Designing a minibinder against glyoxalase domain-containing protein 5

The surface covered by the binder was a short helix and its flanking loops on glyoxalase domain-containing protein 5 from Neopterygii. Alanines lined the exposed face of this helix, with polar side chains alongside. The binder had 63 residues, arranged as an opening loop and two helices. Every structure and outcome described here was predicted computationally, and none was tested by experiment.

Target sequence: TMSLRTVGSHIMHFCGSYRQPLSCRLRSEGMRAVRLKSSSPVTVSHLDHLVLTVKSIPETCTFYSSVLGMKVITFKGGRKALVFGQQKLNLHQVGQEFEPKAWRPTSGSADLCLITLTPLTAVAAHLQASGVEIEEGPVERSGAVGPITSLYFRDPDNNLIEVSNYNRTTEDNKS

Starting binder: GFKFTAEGMSREDQKMFLRLFKKYLKQNQQKLKESKSEKEKKKYRKRIKDIRNYIRTLEKALQ

Predicted complex (target, then binder):
């Protein structure tokens, strides 16, 4: 039933309700996907991986595998990564980063949002039971494809971690 | 807000979380035994109480 207010926000692309000037020649000229390609023939389909610079690779691996269910892998003669979905986080030890590297590899500088299908009440209970403090949430935020509800906490290097569910729409109540 | 509930969890997930919370219960009970200050003891007692509630909730749902 409608535990949430029916808000016009669904679809509201209120930016969509204003079709905007010609500089937004993306509207309806083809499919929406064409809109994403209008400024360049080069396209990017998805993020494959990012690098985290961390103070302790073993501690980071333990945290992400136990708290967030990521899988630890080893590659290239001992390098570690954390796999989830079709993405990974490669890990570099502070001060021993592999080349090529970020201009200023810095522990604690990441701010990540991870989507889960696990209900956030269960995520929150898991975090609390494992001794991870929830810094903020549940709160509503804007995700890449729609509204999300989020919890925020910190990893061992104090990176900001947001874990989120996409909000259900009225249509998602299984017509 | 959000209170812990089994709603929205598959039975497989409920079983997996039940096992996990029982593991956390044992770990936190051990940490309570090892605690040296009353501040730490209060922290672990609170956490243990919450974990027991989560376990009870899941056991009821799995009946």
């Amino acid at each position: 039933t409608m535990s949430l207010r029916t808000v016009g926000s669904h679809i509201m692309h209120f930016c969509g309700s204003y079709r905007q000037p010609l500089s937004c020649r993306l509207r309806s000229e083809g499919m929406r996907a064409v809109r994403l390609k209008s400024s360049s023939p080069v396209t990017v389909s998805h993020l494959d991986h990012l690098v985290l610079t961390v103070k302790s690779i073993p501690e980071t691996c333990t945290f992400y595998s136990s708290v967030l269910g990521m899988k630890v892998i080893t590659f290239k003669g001992g390098r570690k990564a954390l796999v989830f979905g079709q993405q990974k986080l490669n890990l570099h030890q502070v001060g021993q980063e592999f080349e090529p590297k970020a201009w200023r590899p810095t522990s604690g500088s990441a701010d990540l949002c991870l989507i889960t299908l696990t209900p956030l009440t269960a995520v929150a209970a898991h975090l609390q039971a494992s001794g991870v403090e929830i810094e903020e949430g549940p709160v509503e935020r804007s995700g890449a494809v729609g509204p999300i509800t989020s919890l925020y906490f910190r990893d061992p290097d104090n990176n900001l971690i947001e874990v989120s569910n996409y909000n259900r729409t009225t249509e998602d109540n299984k017509s | 807000g959000f209170k812990f509930t089994a709603e929205g969890m598959s039975r497989e997930d409920q079983k997996m979380f039940l096992r996990l919370f029982k593991k956390y219960l044992k770990q936190n009970q051990q940490k309570l035994k090892e605690s040296k200050s009353e501040k730490e003891k209060k922290k672990y007692r609170k956490r243990i109480k919450d974990i027991r509630n989560y376990i009870r909730t899941l056991e009821k749902a799995l009946q």

At the start, the binder's loop laid Phe2, Phe4 and Met9 over the beginning of the target helix. Its first helix contributed Phe17, Leu20, Phe21, Tyr24 and Asn28, and its second Arg47, Ile51 and Tyr54. All substitutions were in the binder, and all contact partners numbered above 100 belong to the target. Each mutant was built on, and compared with, the best design so far, called the working design.

1. S35A replaced a loop serine that had no steady contact with the target. The substitution was predicted to be harmless, ranking about level with the start. Alanine made no lasting contact either, so the lost hydroxyl probably mattered little. The working design kept Ser35.

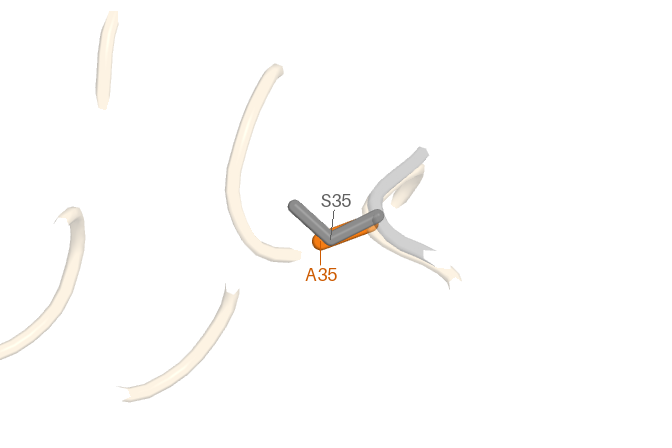
S35A, with no target residue near enough to draw; close-ups show the old side chain in gray, the new one in orange and target residues in blue. These views use one predicted model apiece and draw its polar contacts as dashes; the text goes by what most predictions agree on, which may be fewer bonds.

2. F4Y added a hydroxyl to a loop phenylalanine that rested on the target's Ala122 and Ala125. Predicted affinity fell sharply, and the binder could no longer be placed with confidence. Alanine side chains cannot hydrogen-bond, so this spot probably suited a wholly nonpolar ring, with little room or compensation for a hydroxyl.

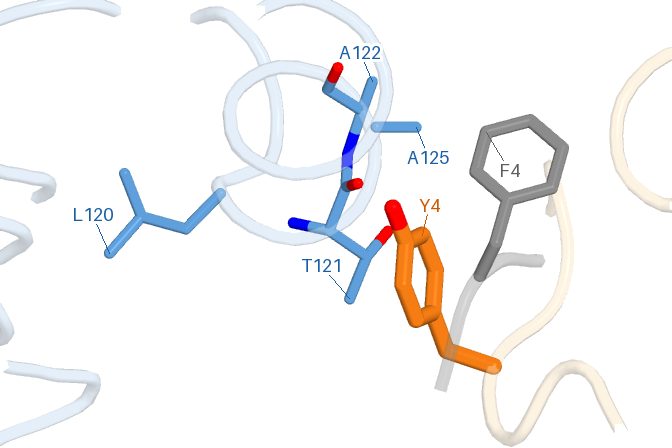
F4Y beside target residues Leu120, Thr121, Ala122 and Ala125.

3. F2Y/Y24K/R47K/I51T altered both ends of the interface. Phe2 had touched the target's Thr121 and Pro138, Tyr24 had covered His126, Ala129 and Ser130, and Arg47 and Ile51 had met Ala129. The mutant ranked far lower and had no reliable pose. Making the surroundings of Ala129 more polar may have contributed, but no substitution could be singled out.

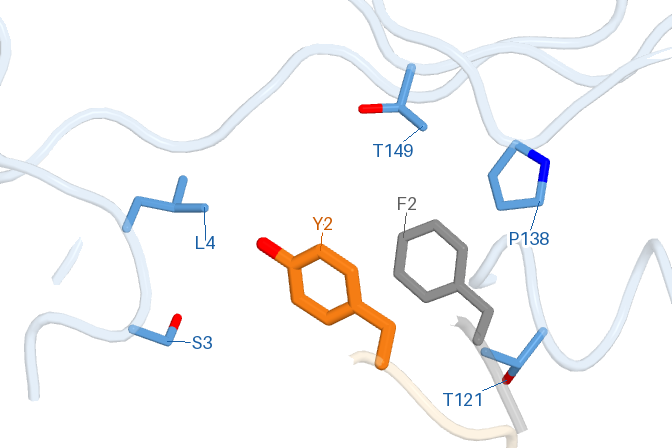
F2Y with nearby target residues, including Thr121, Pro138 and Thr149.

4. Y24N/N53E shortened the first-helix tyrosine lying across the target's His126, Ala129 and Ser130, and put a charge at a second-helix position with no stable contact. The pair was predicted to be harmful. Asn24 reached only Ala129, and Glu53 found no partner. The smaller footprint was a plausible cause, though the pair could not establish it.

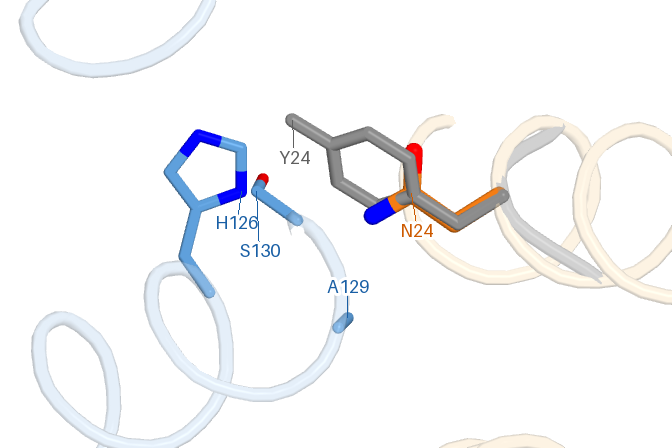
Y24N near target residues His126, Ala129 and Ser130.

5. E7W/N28M changed a loop glutamate that grazed the target's Pro119 and a first-helix asparagine that hydrogen-bonded to the backbone of Ala129. Predicted affinity dropped steeply, and the binding position became uncertain. Methionine could not have replaced that hydrogen bond, and tryptophan added considerable bulk to the loop. Either might have been responsible.

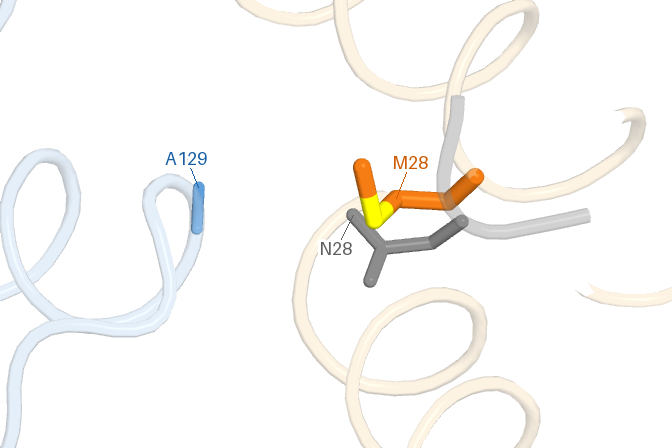
N28M next to the target's Ala129.

6. F4A/E7Q/F17R/F21Y changed Glu7, at the fringe of the target's Pro119, along with three phenylalanines. Phe4 had covered Ala122 and Ala125; Phe17 had met Thr118, Ala122 and His126; and Phe21 had met Ala125, His126 and Ala129. This mutant ranked much lower, with no trustworthy pose. Losing rings while bringing a charge and a hydroxyl toward alanines probably spoiled the hydrophobic contact.

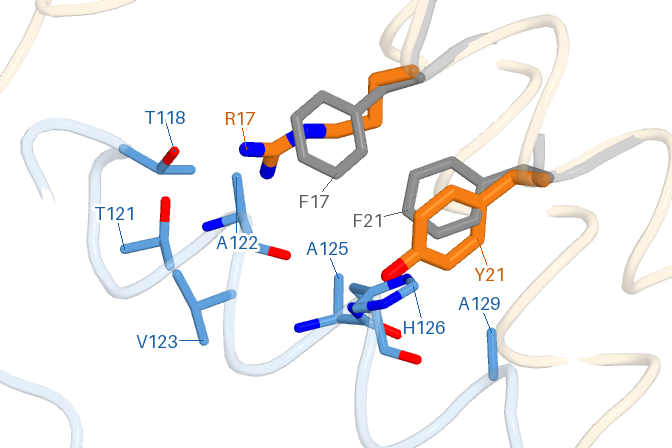
F21Y and F17R against target residues including Thr118, Ala122, Ala125, His126 and Ala129.

7. Y54F/E59K took the hydroxyl off a second-helix tyrosine that leaned on the target's Ala125 and hydrogen-bonded to Gln128, and reversed a charge outside the interface. Predicted affinity rose, and both substitutions entered the working design. Phe54 packed against Ala125 and Gln128, while Lys59 made no steady contact. An exposed hydrogen bond competes with water, so nonpolar packing may have been worth more here, although Lys59 could also have helped.

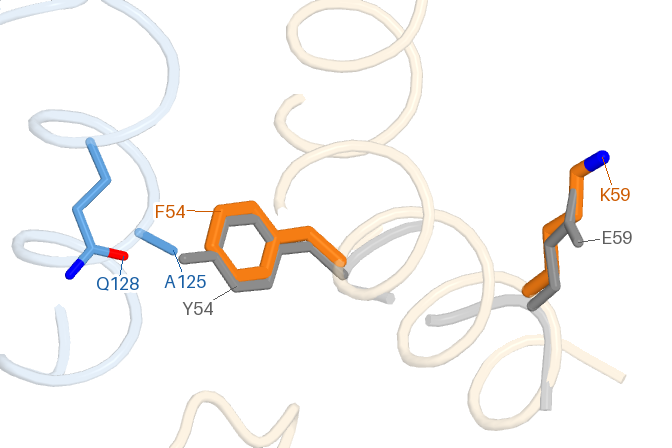
Y54F and E59K, with target residues Ala125 and Gln128.

8. F4M/F21L put aliphatic side chains in place of the rings covering the target's Ala122 and Ala125 (Phe4) and Ala125, His126 and Ala129 (Phe21). The combination was predicted to be very harmful, and no dependable pose emerged. Both replacements were hydrophobic, which suggested that at least one position also needed the size or flat shape of phenylalanine.

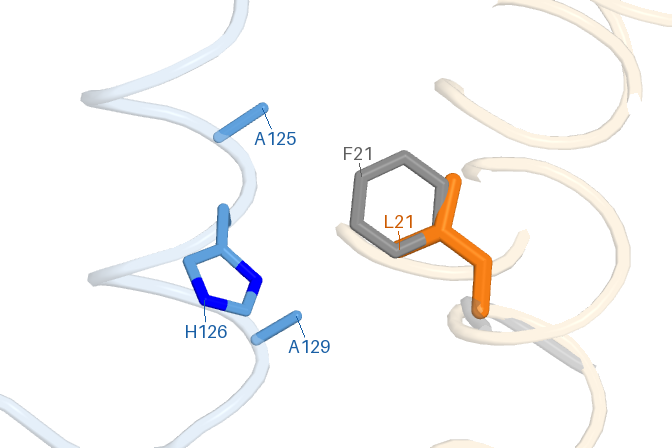
F21L facing target residues Ala125, His126 and Ala129.

9. S10T/N53E changed a loop serine and a second-helix asparagine, neither in steady contact with the target. The mutant ranked higher and became the working design. The new residues also stayed out of the interface, so contacts did not explain the gain. Glu53, first seen in mutant 4, could evidently be part of a favorable combination.

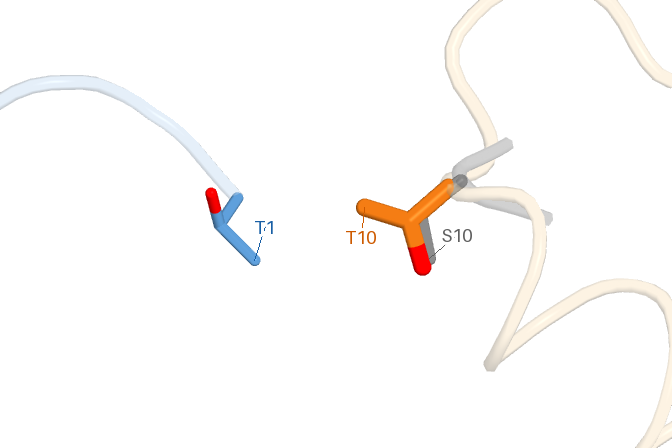
S10T with the target's Thr1.

10. L20I moved the branch point of a first-helix leucine that by now only brushed the target's His126. It was predicted to be helpful and was carried forward. Ile20 touched His126 just as lightly, but the binder's Tyr24 gained a hydrogen bond to that histidine, and Phe54 recovered its packing on Gln128. The benefit was probably indirect, arising from a small adjustment of the interface.

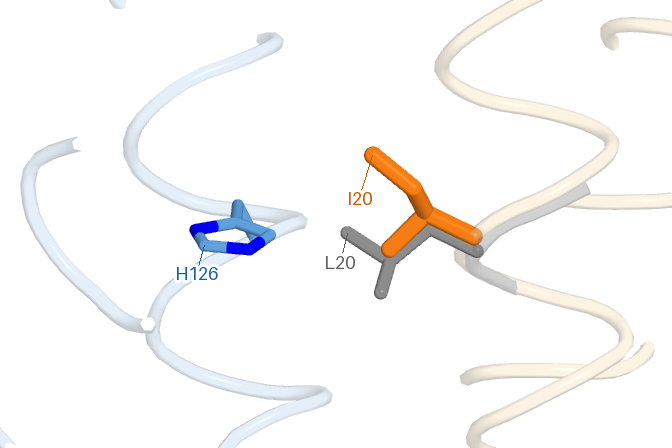
L20I beside the target's His126.

11. D13E/K23M/K43R/F54Y combined three helix positions lacking steady contacts with a return to tyrosine where Phe54 lay on the target's Ala125 and Gln128. Predicted affinity fell. Tyr54 kept Ala125 but traded packing on Gln128 for a hydrogen bond, and Glu13 skimmed Thr118 and Pro119. Met23 and Arg43 stayed clear. The result fitted a preference for Phe54 without isolating it.

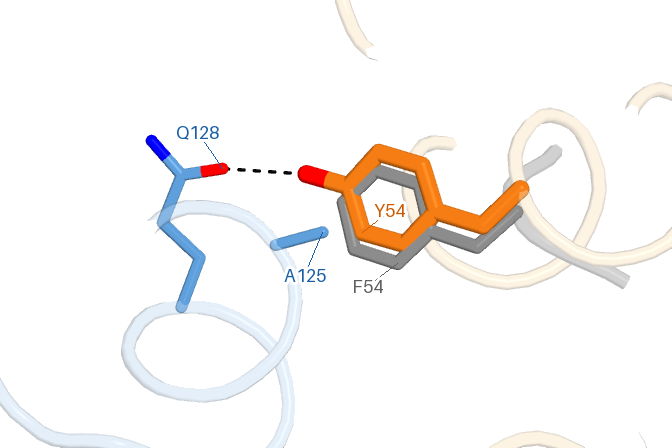
F54Y with target residues Ala125 and Gln128.

12. Y24N, now on its own, removed a tyrosine that hydrogen-bonded to the target's His126 and packed against both His126 and Ala129. The mutant ranked lower. Asn24 retained only Ala129, so in this background the ring's reach to the histidine appeared to be useful.

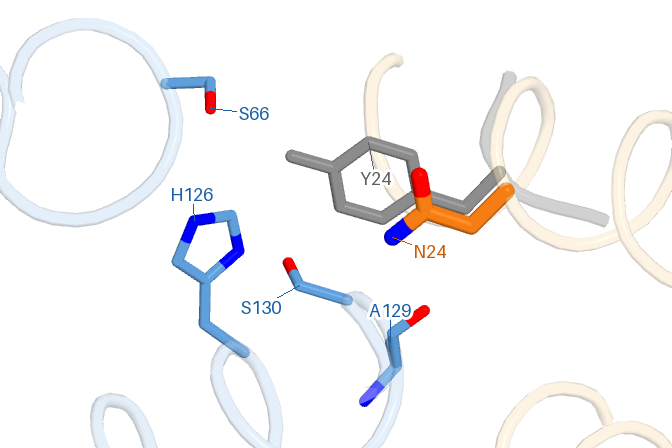
Y24N among target residues Ser66, His126, Ala129 and Ser130.

13. M16Y/F54Y introduced tyrosines at a first-helix position with no regular target contact and at the phenylalanine resting on the target's Ala125 and Gln128. The two together were predicted to be harmful. Tyr16 found no partner, and Tyr54 again hydrogen-bonded to Gln128 instead of packing on it. That repeated exchange made position 54 the likelier cause.

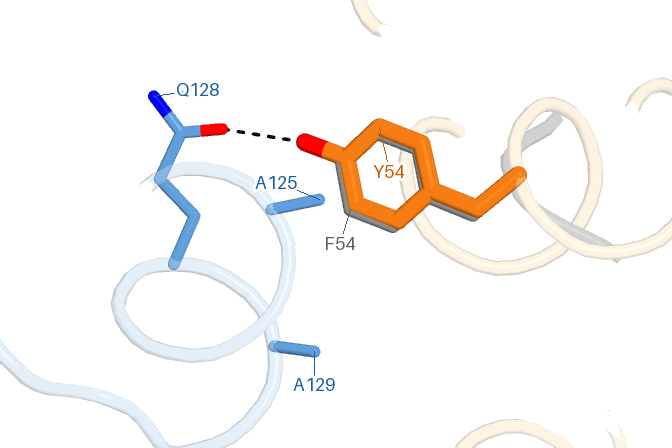
F54Y near target residues Ala125, Gln128 and Ala129.

14. G8I/D13I placed isoleucines at a loop glycine just touching the target's Pro119 and at a first-helix aspartate with no steady partner. Predicted affinity fell a long way, and the complex had no well-defined arrangement. Glycine allows backbone angles that isoleucine resists, so the loop may have been distorted, though losing the aspartate could also have mattered.

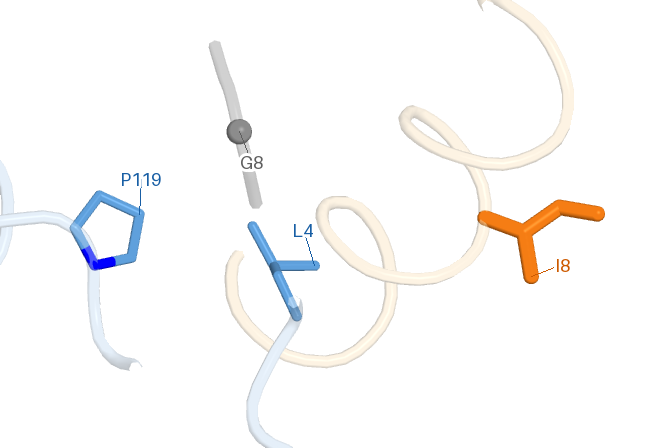
G8I with target residues Leu4 and Pro119.

15. F2W/K3L enlarged Phe2, which by this stage nestled among the target's Leu120, Thr121, Ala124, Pro138 and Leu151, and replaced a lysine that grazed Thr121. The mutant ranked far below the working design and could not be confidently positioned. Tryptophan may have been too large for this mostly nonpolar pocket, but its effect was not separated from that of Leu3.

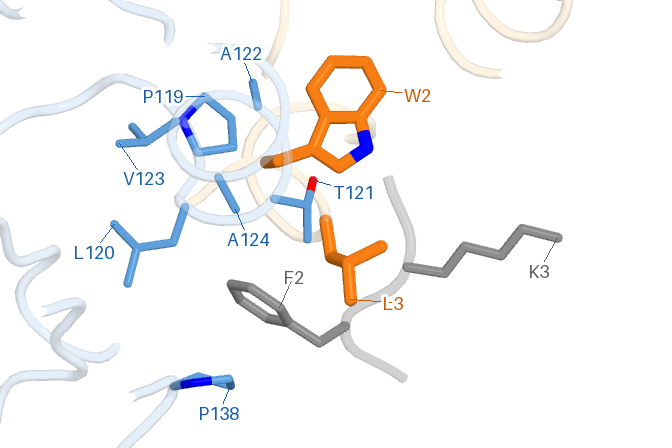
F2W and K3L near target residues including Leu120, Thr121, Ala124 and Pro138.

16. F4E/D13N/F21Q/R47Y changed the noncontacting Asp13 and three interface residues. Phe4 had sat on the target's Ala122 and Ala125, Phe21 on Ala125, His126 and Ala129, and Arg47 on Ala129 and Gly131. The set was predicted to be strongly harmful, leaving no credible pose. Glutamate and glutamine would have to shed water against methyl groups that offer no hydrogen bonds, a likely part of the loss.

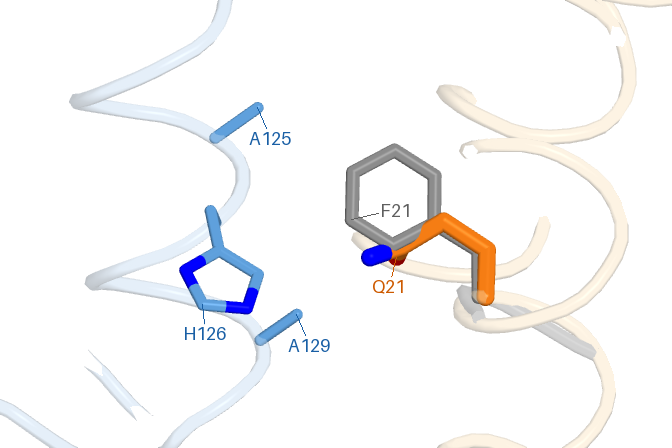
F21Q opposite target residues Ala125, His126 and Ala129.

17. K3R/D13E/Y24N/K31L changed the lysine brushing the target's Thr121, two first-helix residues without steady contacts, and the tyrosine that hydrogen-bonded to His126 and covered His126 and Ala129. Predicted affinity rose, and all four joined the working design. Arg3 still grazed Thr121, Glu13 lightly touched Thr118, Asn24 packed only on Ala129, and Leu31 stayed off the target. These contacts did not account for the gain. Since Y24N alone had ranked lower, its companions presumably outweighed or altered its effect.

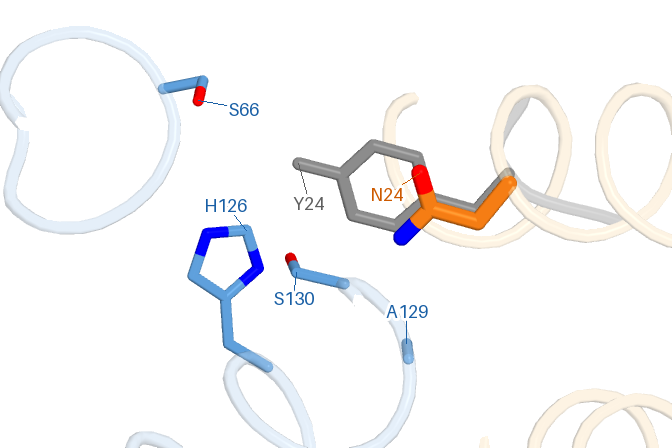
Y24N with target residues Ser66, His126, Ala129 and Ser130.

18. N24S/F54Y shortened the asparagine resting on the target's Ala129 and restored the hydroxyl to the ring lying on Ala125 and Gln128. The mutant ranked much lower. Ser24 scarcely reached Ala129, while Tyr54 kept Ala125 and again swapped packing on Gln128 for a hydrogen bond. Thinner packing at both places may have added up.

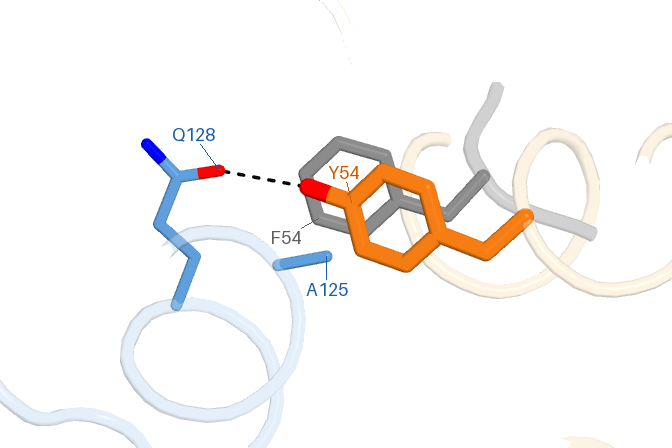
F54Y alongside target residues Ala125 and Gln128.

19. F2S removed the ring seated among the target's Leu120, Thr121, Ala124, Pro138 and Leu151. Predicted affinity fell heavily. Ser2 managed only a glancing contact with Thr121. Because nothing else was substituted, this was good evidence that the modelled interface depended on filling that pocket.

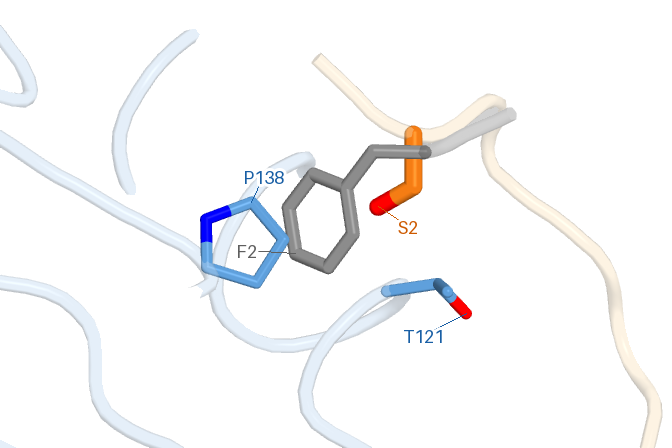
F2S near target residues Thr121 and Pro138.

The best design overall was mutant 17, which carried K3R/S10T/D13E/L20I/Y24N/K31L/N53E/Y54F/E59K. It ranked far higher than the start, and its interface was predicted with confidence.

Final binder: GFRFTAEGMTREEQKMFLRIFKKNLKQNQQLLKESKSEKEKKKYRKRIKDIREFIRTLKKALQ

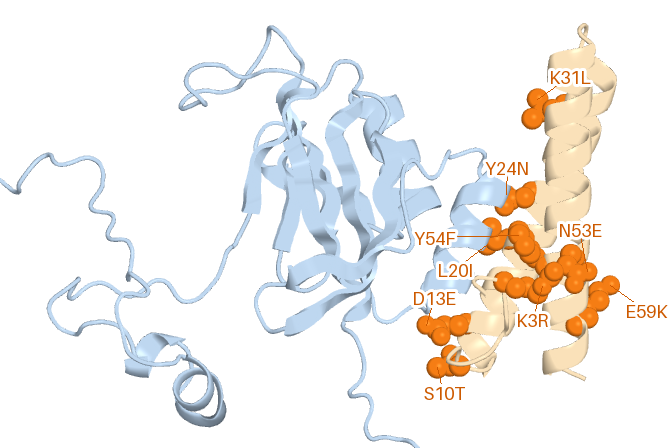
The final complex, with the target in pale blue, the binder in pale orange and side chains that differ from the start as orange spheres.

The predictions favored hydrophobic cover along the target's Ala122, Ala125 and Ala129, anchored by the binder's Phe2 in the pocket between Leu120, Thr121, Ala124, Pro138 and Leu151. Phe4 covered Ala122 and Ala125, Phe17 covered Thr118 and Ala122, and Phe21 covered Ala125 and Ala129. Single substitutions supported phenylalanine at positions 2 and 4, whereas the case for 17 and 21 rested on combinations. Met9, never varied, supplied nonpolar contact with the target's Pro119 and Ala122.

Toward the other end of the target helix, the favored binder had Arg47 and Ile51 against Ala129, and phenylalanine rather than tyrosine at 54 against Ala125 and Gln128, although that swap was never made alone. Position 24 seemed to need enough length to reach Ala129, with the choice between tyrosine and asparagine depending on the other substitutions. Isoleucine was preferred to leucine at 20, at the edge of the interface.

The predictions argued against shrinking or enlarging Phe2, bringing hydroxyls or charges onto the alanine face in place of the phenylalanines, and exchanging those rings for aliphatic chains. More tentatively, they also disfavored bulky residues at binder positions 7 and 8.